The target is an IS630 family transposase from Cysteiniphilum halobium, or possibly one domain of it.

Target sequence: MLAKKWVLPTKKTTKYSERCHLKRINYLQILRKLVIKGGKDKIVYVDESGFELNTYRPYAWSMKGRKAYGDKAGVRYKRTNLIAAKRGKELLAPYLYEQTTTSHWFNQWLEHSLVKELKPGSTVIMDNAAFHKKDSIREILKKHGHQALFLPPYSPDFNPIEQDFAIMKKKMIYGEYTALEELIKQYGNILE

Starting minibinder: MTIEELERASDEELARAAVKFIRELIREGVIDIEALSDKEIIAKVRKLFKGDPVFERAFERLR

Folding the sequences together gives this model.
Amino acid sequence: MLAKKWVLPTKKTTKYSERCHLKRINYLQILRKLVIKGGKDKIVYVDESGFELNTYRPYAWSMKGRKAYGDKAGVRYKRTNLIAAKRGKELLAPYLYEQTTTSHWFNQWLEHSLVKELKPGSTVIMDNAAFHKKDSIREILKKHGHQALFLPPYSPDFNPIEQDFAIMKKKMIYGEYTALEELIKQYGNILE
Amino acid sequence: MTIEELERASDEELARAAVKFIRELIREGVIDIEALSDKEIIAKVRKLFKGDPVFERAFERLR
Repeated sequence: MLAKKWVLPTKKTTKYSERCHLKRINYLQILRKLVIKGGKDKIVYVDESGFELNTYRPYAWSMKGRKAYGDKAGVRYKRTNLIAAKRGKELLAPYLYEQTTTSHWFNQWLEHSLVKELKPGSTVIMDNAAFHKKDSIREILKKHGHQALFLPPYSPDFNPIEQDFAIMKKKMIYGEYTALEELIKQYGNILE
Repeated sequence: MTIEELERASDEELARAAVKFIRELIREGVIDIEALSDKEIIAKVRKLFKGDPVFERAFERLR
């Protein structure tokens, strides 16, 4: 029985799934070869995350088990974005900004911030976000002796920096920090 | 395993290949997954491919 071609489809789901898992396997095979040849210290993950900053934590009014807190009148969450890279357990080139991430802005950060912290022959891994101009990113990295590797679609679990963002968001909500910059500095040892 | 081999693999072959490949990646330090037993590795591999109906079906047949 030729079970490898026998998938119970919805027409869309079957075709899409076959492409996705093959791309995931292929990505992992490429990553394996890169790690074996150059070591883990040449592998750098990049991502962006939005942080909602509140002058007071949502629980400030409720005070630990009092009646339900709510948004205080006039308190507004300030949206701040963090872009950063991860190499092993190191946080590289963290940068806070409030504007929408564009390809031009990303490329400026990439070339003028991240590249300075890369070891020779590094591979920079990132998602397939729509603002990424893949050819320009490849050209920038190649110019500095590096390369790009893009994550397969729908593969957030393959980007370990997402866990660091989740930890930072928890610390921002439940920790006693005066500013996001201070939190990032303590977490990653790197400011600007 | 090549892409052509993956396209021809049965569900069981695909599941076994995925587990073997992830186990190799863990041993080589390419990915960090803490596991104590083969069952735990299989469970973590299923989690990595969660939501992929081809792999979910394949792991149902891995026994």

All structures and binding outcomes here are predicted, not measured.

## Candidate 1

Under E to I at position 7 and D to E at position 32, predicted affinity moves downward. Binder E7, in helix 1, rests against target L22, while loop residue D32 has no steady partner. The variant cannot be placed reliably, so the cause is unclear. The starting sequence remains the working design.

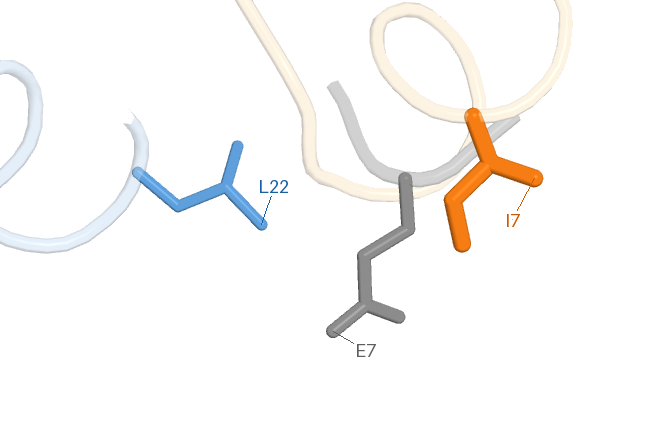
E to I at position 7 near target L22, with the old side chain gray, the new one orange and target residues blue. Dashes in these pictures mark polar contacts in a single prediction; the text goes by what most predictions agree on, which may be fewer bonds.

## Candidate 2

Applied together, E to M at position 28 and I to F at position 31 are predicted to be highly beneficial for binding. In helix 2, binder E28 gives up a salt bridge to target R32, and M28 lies against target V35 and I36. In the following loop, binder F31 reaches target F158, where I31 had no steady contact. Covering these hydrophobic residues plausibly helps, though the pose also shifts and neither substitution is isolated. This becomes the working design.

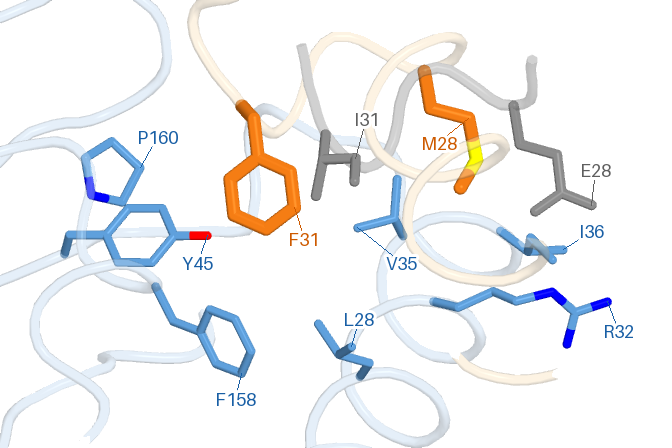
E to M at position 28 and I to F at position 31, with target R32, V35, I36 and F158.

## Candidate 3

The mutant with G to S at position 29 and F to Y at position 55 is predicted to be strongly affinity-reducing. Binder G29, in the loop, grazes target K40, and F55, in helix 4, sits against target H21 and I25. No reliable pose emerges. Serine may restrict the turn, or tyrosine's hydroxyl may fit poorly. Neither is kept.

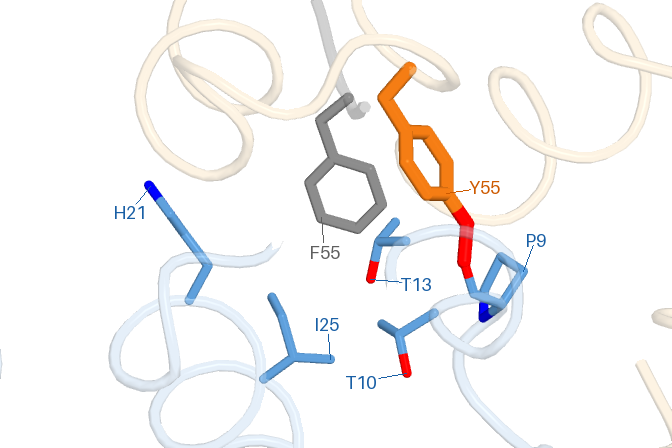
F to Y at position 55, with target H21 and I25.

## Candidate 4

Once M to L at position 28 and D to E at position 32 are made, the predicted interaction is essentially preserved. Binder L28 keeps target V35 but loses I36. Binder E32 touches target K89 in place of the salt bridge D32 makes to target K86. Leucine appears an adequate hydrophobic stand-in, but the working design stays.

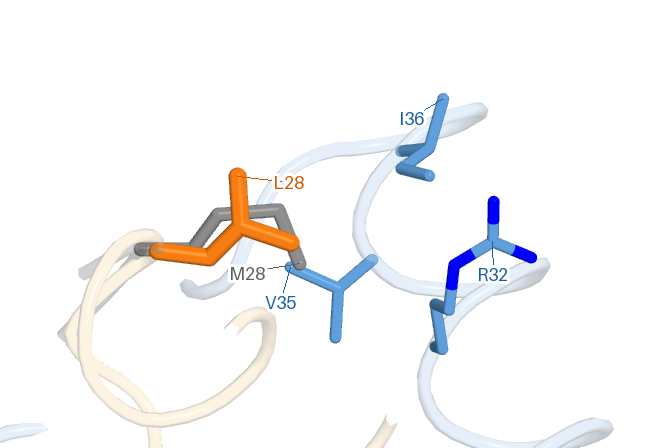
M to L at position 28, with target R32, V35 and I36.

## Candidate 5

For the variant with L to F at position 14 and F to H at position 49, computed affinity declines sharply. Binder L14 (helix 2) and F49 (helix 3) both contact target I25, and F49 also meets target R24. The new placement is uncertain, but extra bulk or a more polar ring could disturb this patch. Both substitutions are dropped.

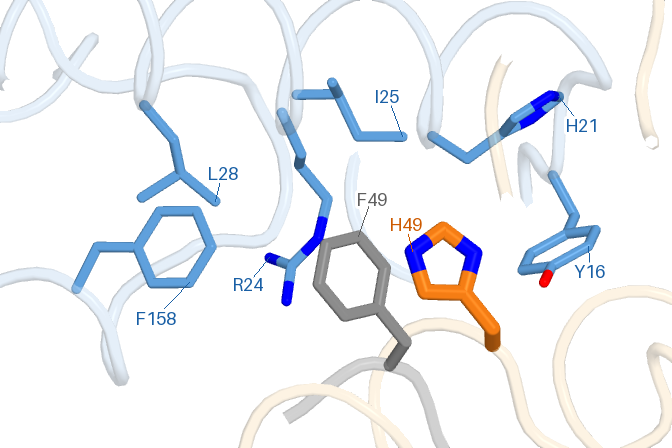
F to H at position 49, overlaid on the earlier pose, with target R24, I25, L28 and F158.

## Candidate 6

Under F to V at position 21 and L to M at position 25, predicted affinity falls steeply. Both sit in binder helix 2. The pose shifts, with V21 losing target I25 and M25 losing target L28. Valine may be too short, or methionine a poorer fit, and the pair is discarded.

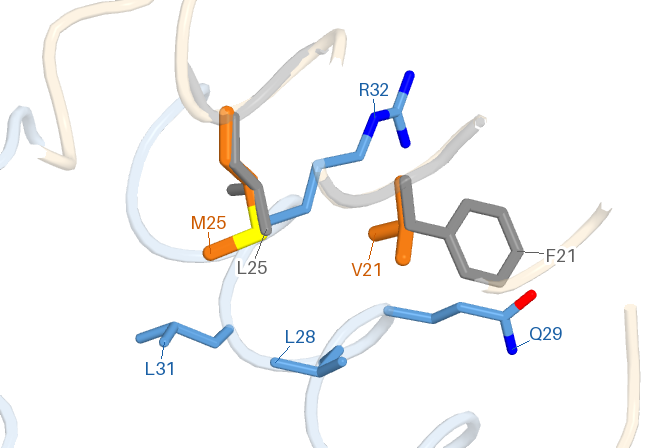
F to V at position 21 and L to M at position 25, with the old binder overlaid on the new pose, near target L28, Q29, L31 and R32.

## Candidate 7

Applied to this binder, M to A at position 28 and V to L at position 54 are predicted to be very detrimental. Binder V54, in helix 4, has no steady target contact, whereas M28 covers target V35 and I36. Alanine is probably too small to do that, although the model gives no dependable pose to check. The working design is unchanged.

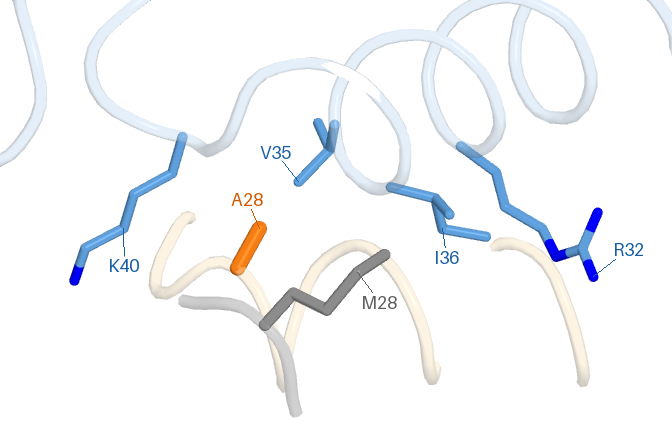
M to A at position 28, overlaid on the earlier pose, with target V35 and I36.

## Candidate 8

The mutant with F to Q at position 21 and D to K at position 32 is classed as strongly affinity-reducing in the prediction. Binder F21 spans target I25, L28, Q29 and R32, and binder D32 pairs with target K86. The variant has no trustworthy placement. Glutamine removes a hydrophobic ring and lysine reverses a charge, so either could be responsible. Neither goes forward.

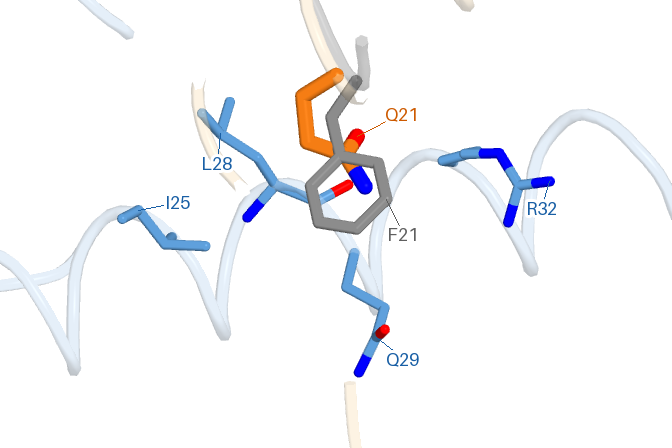
F to Q at position 21, overlaid on the earlier pose, with target I25, L28, Q29 and R32.

## Candidate 9

Once A to L at position 17 and I to V at position 22 are made, the predicted interaction is strengthened. Both lie in binder helix 2. L17 only brushes target I25, as alanine did, and V22 keeps the contact with target L28. Binder L14 gains target L22 while binder A18 loses target I25, so the contacts do not clearly explain the gain. This becomes the working design.

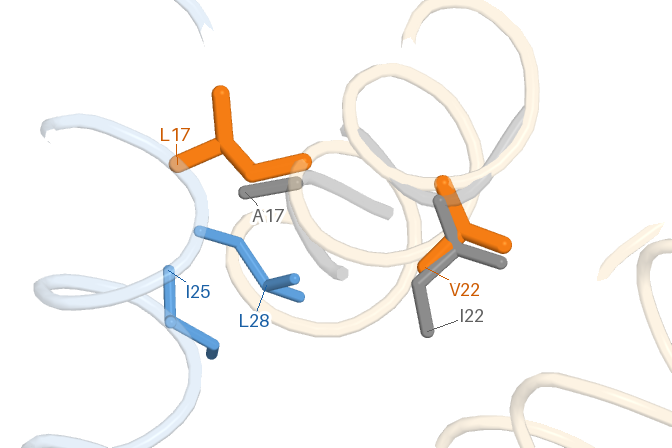
A to L at position 17 and I to V at position 22, with target I25 and L28.

## Candidate 10

For the variant with L to N at position 14 and F to Y at position 21, computed affinity holds about steady. Binder N14 keeps target I25 but loses L22. Binder Y21 retains the ring's contacts and adds a hydrogen bond to target Q29, while helix 1 makes more contact. Gains and losses may cancel, and the working design stays.

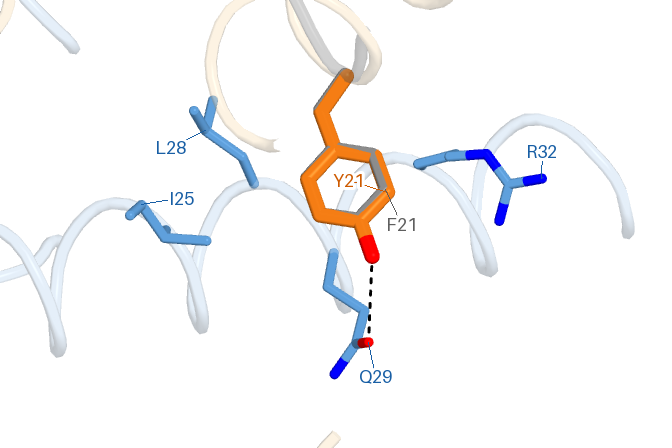
F to Y at position 21, with target I25, L28, Q29 and R32.

## Candidate 11

Under F to L at position 21 and V to Q at position 30, predicted affinity moves upward. Binder L21 keeps target L28, Q29 and R32 but releases I25, which binder L17 now contacts more fully. In the loop, binder Q30 stays against target V35 and adds a hydrogen bond to target Y45. Better shared packing, the new bond or both may account for the gain. Both substitutions enter the working design.

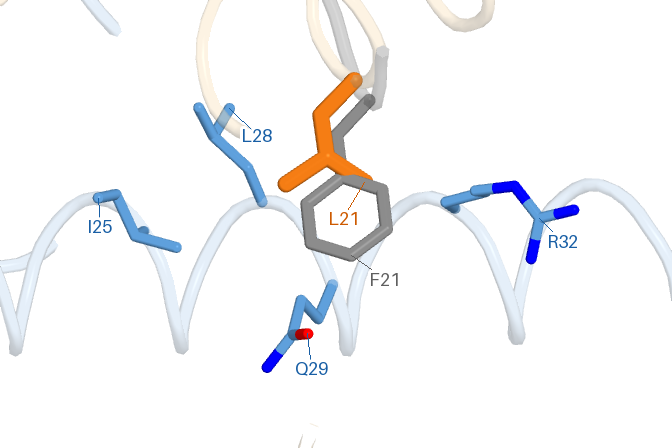
F to L at position 21, with target I25, L28, Q29 and R32.

## Candidate 12

Applied together, D to E at position 32 and K to Q at position 47 are predicted to be roughly neutral for binding. Binder E32 moves to target P160 and Q163, leaving both the salt bridge with target K86 and the like charge of target D164, which may offset each other. Binder position 47, in helix 3, only skims target D157 either way. Neither is adopted.

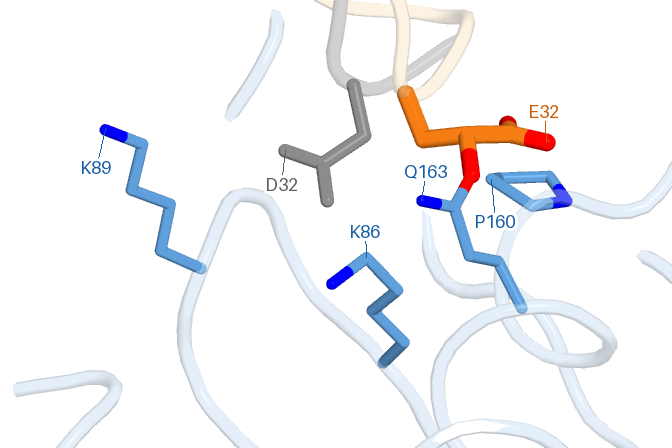
D to E at position 32, with target K86, P160 and Q163.

## Candidate 13

The mutant with L to I at position 25 and M to K at position 28 is predicted to be strongly affinity-reducing. Binder L25 lies against target L28, L31 and R32, and binder M28 against target R32, V35 and I36. The pose becomes unreliable. Lysine would bring positive charge to a hydrophobic patch beside an arginine, and isoleucine's branching may suit the helix less. The pair is dropped.

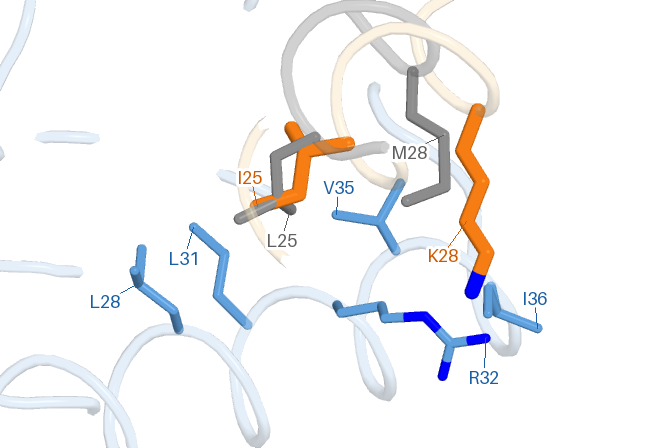
L to I at position 25 and M to K at position 28, overlaid on the earlier pose, with target L28, L31, R32, V35 and I36.

## Candidate 14

Once L to K at position 48 and D to S at position 52 are made, the predicted interaction is undermined. In helix 3, binder K48 keeps target F158 but trades leucine's packing against target D157 for a hydrogen bond to its backbone, and also bonds to target R24 through its own backbone. Binder loop residue S52 loses aspartate's hydrogen bond to target H21, and binder F49 loses target F158. The new bonds apparently fail to compensate, and the working design stays.

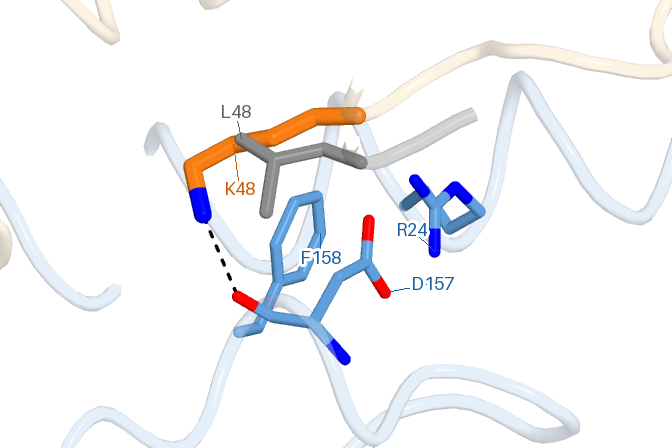
L to K at position 48, with target R24, D157 and F158.

## Candidate 15

For the variant with L to F at position 25 and D to P at position 32, computed affinity declines sharply. Binder F25 touches the same residues as leucine, but binder F31 loses target L28. Binder P32 meets target Q163 instead of K86. Losing that salt bridge is tolerated with glutamate, so a bulky ring or a stiffened loop seems the likelier cause. Neither is kept.

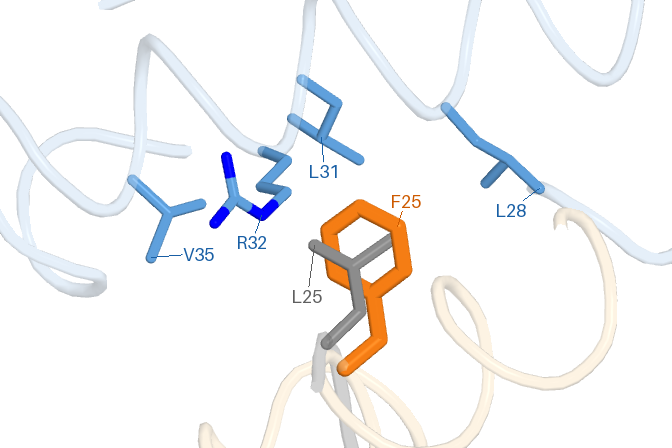
L to F at position 25, with target L28, L31 and R32.

## Candidate 16

Under L to Y at position 6 and L to E at position 14, predicted affinity moves downward. In helix 1, binder Y6 loses leucine's contact with target N26, and binder M1 loses its backbone hydrogen bond to target Q29. Binder E14 exchanges target L22 and I25 for a hydrogen bond to target H21, probably a poor trade for hydrophobic contact. The working design is unchanged.

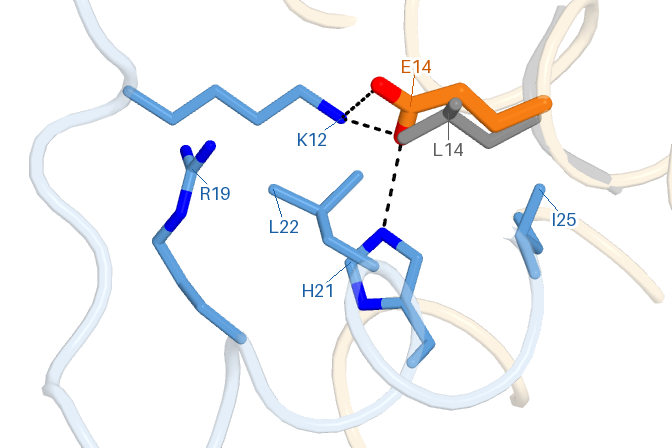
L to E at position 14, with target H21, L22 and I25.

## Candidate 17

Applied to this binder, L to F at position 6 and L to F at position 21 are predicted to be very detrimental. The two leucines contact target N26 and target L28, Q29 and R32, respectively, and the variant cannot be placed with confidence. Earlier working designs accommodate F21, which points toward position 6 or the combination. Both are discarded.

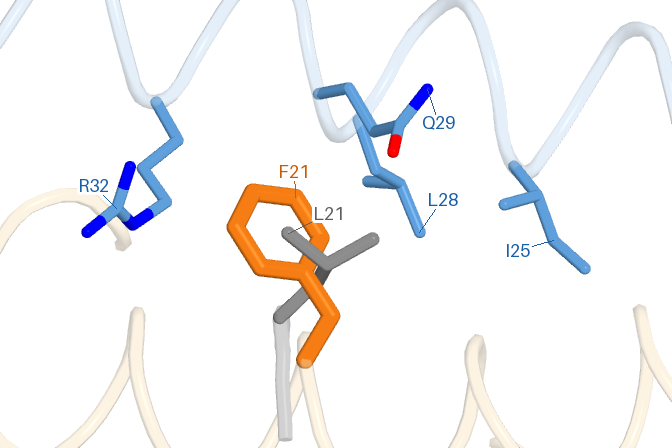
L to F at position 21, overlaid on the earlier pose, with target L28, Q29 and R32.

## Candidate 18

The mutant with L to R at position 6 and E to D at position 24 is predicted to be affinity-reducing. In helix 2, binder D24 keeps the salt bridge to target R32. Binder R6 loses target N26, and binder M1 again loses its bond to target Q29, suggesting that helix 1 sits less well without leucine. Neither is adopted.

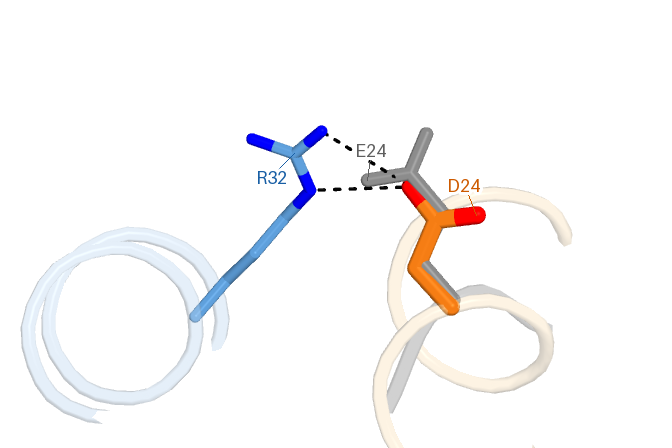
E to D at position 24, with target R32.

## What the predictions favor

The best design is candidate 11, which also carries the substitutions from candidates 2 and 9. It has a confidently modelled interface and is predicted to bind far better than the start.

Final sequence: MTIEELERASDEELARLAVKLVRELIRMGQFDIEALSDKEIIAKVRKLFKGDPVFERAFERLR

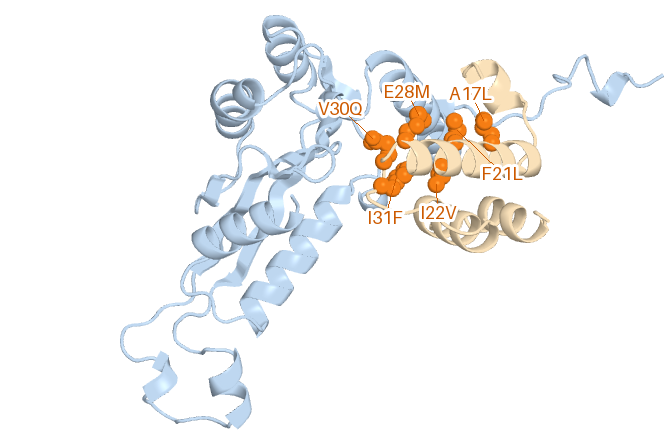
The whole final complex, with the target pale blue, the binder pale orange and side chains that differ from the start as orange spheres.

The predictions favor hydrophobic coverage of the target helix from L22 to I36. Binder L14, L17, L21, L25 and M28 supply much of it, with leucine also tolerated at position 28. Binder F31 meets target L28, while binder L48 and F49 cover target F158. Around this core, the favored design keeps binder L6 against target N26, F55 and D52 at target H21, an acidic E24 paired with target R32, and Q30 bonded to target Y45. Binder position 32 accepts either acidic residue.

Because substitutions come in pairs, individual preferences are inferences. The predictions argue against replacing leucine at binder positions 6 or 25, a very small or positive residue at 28, valine or glutamine at 21, and polar replacements at 48 or 49. Added hydrogen bonds look most useful where the hydrophobic contact is kept.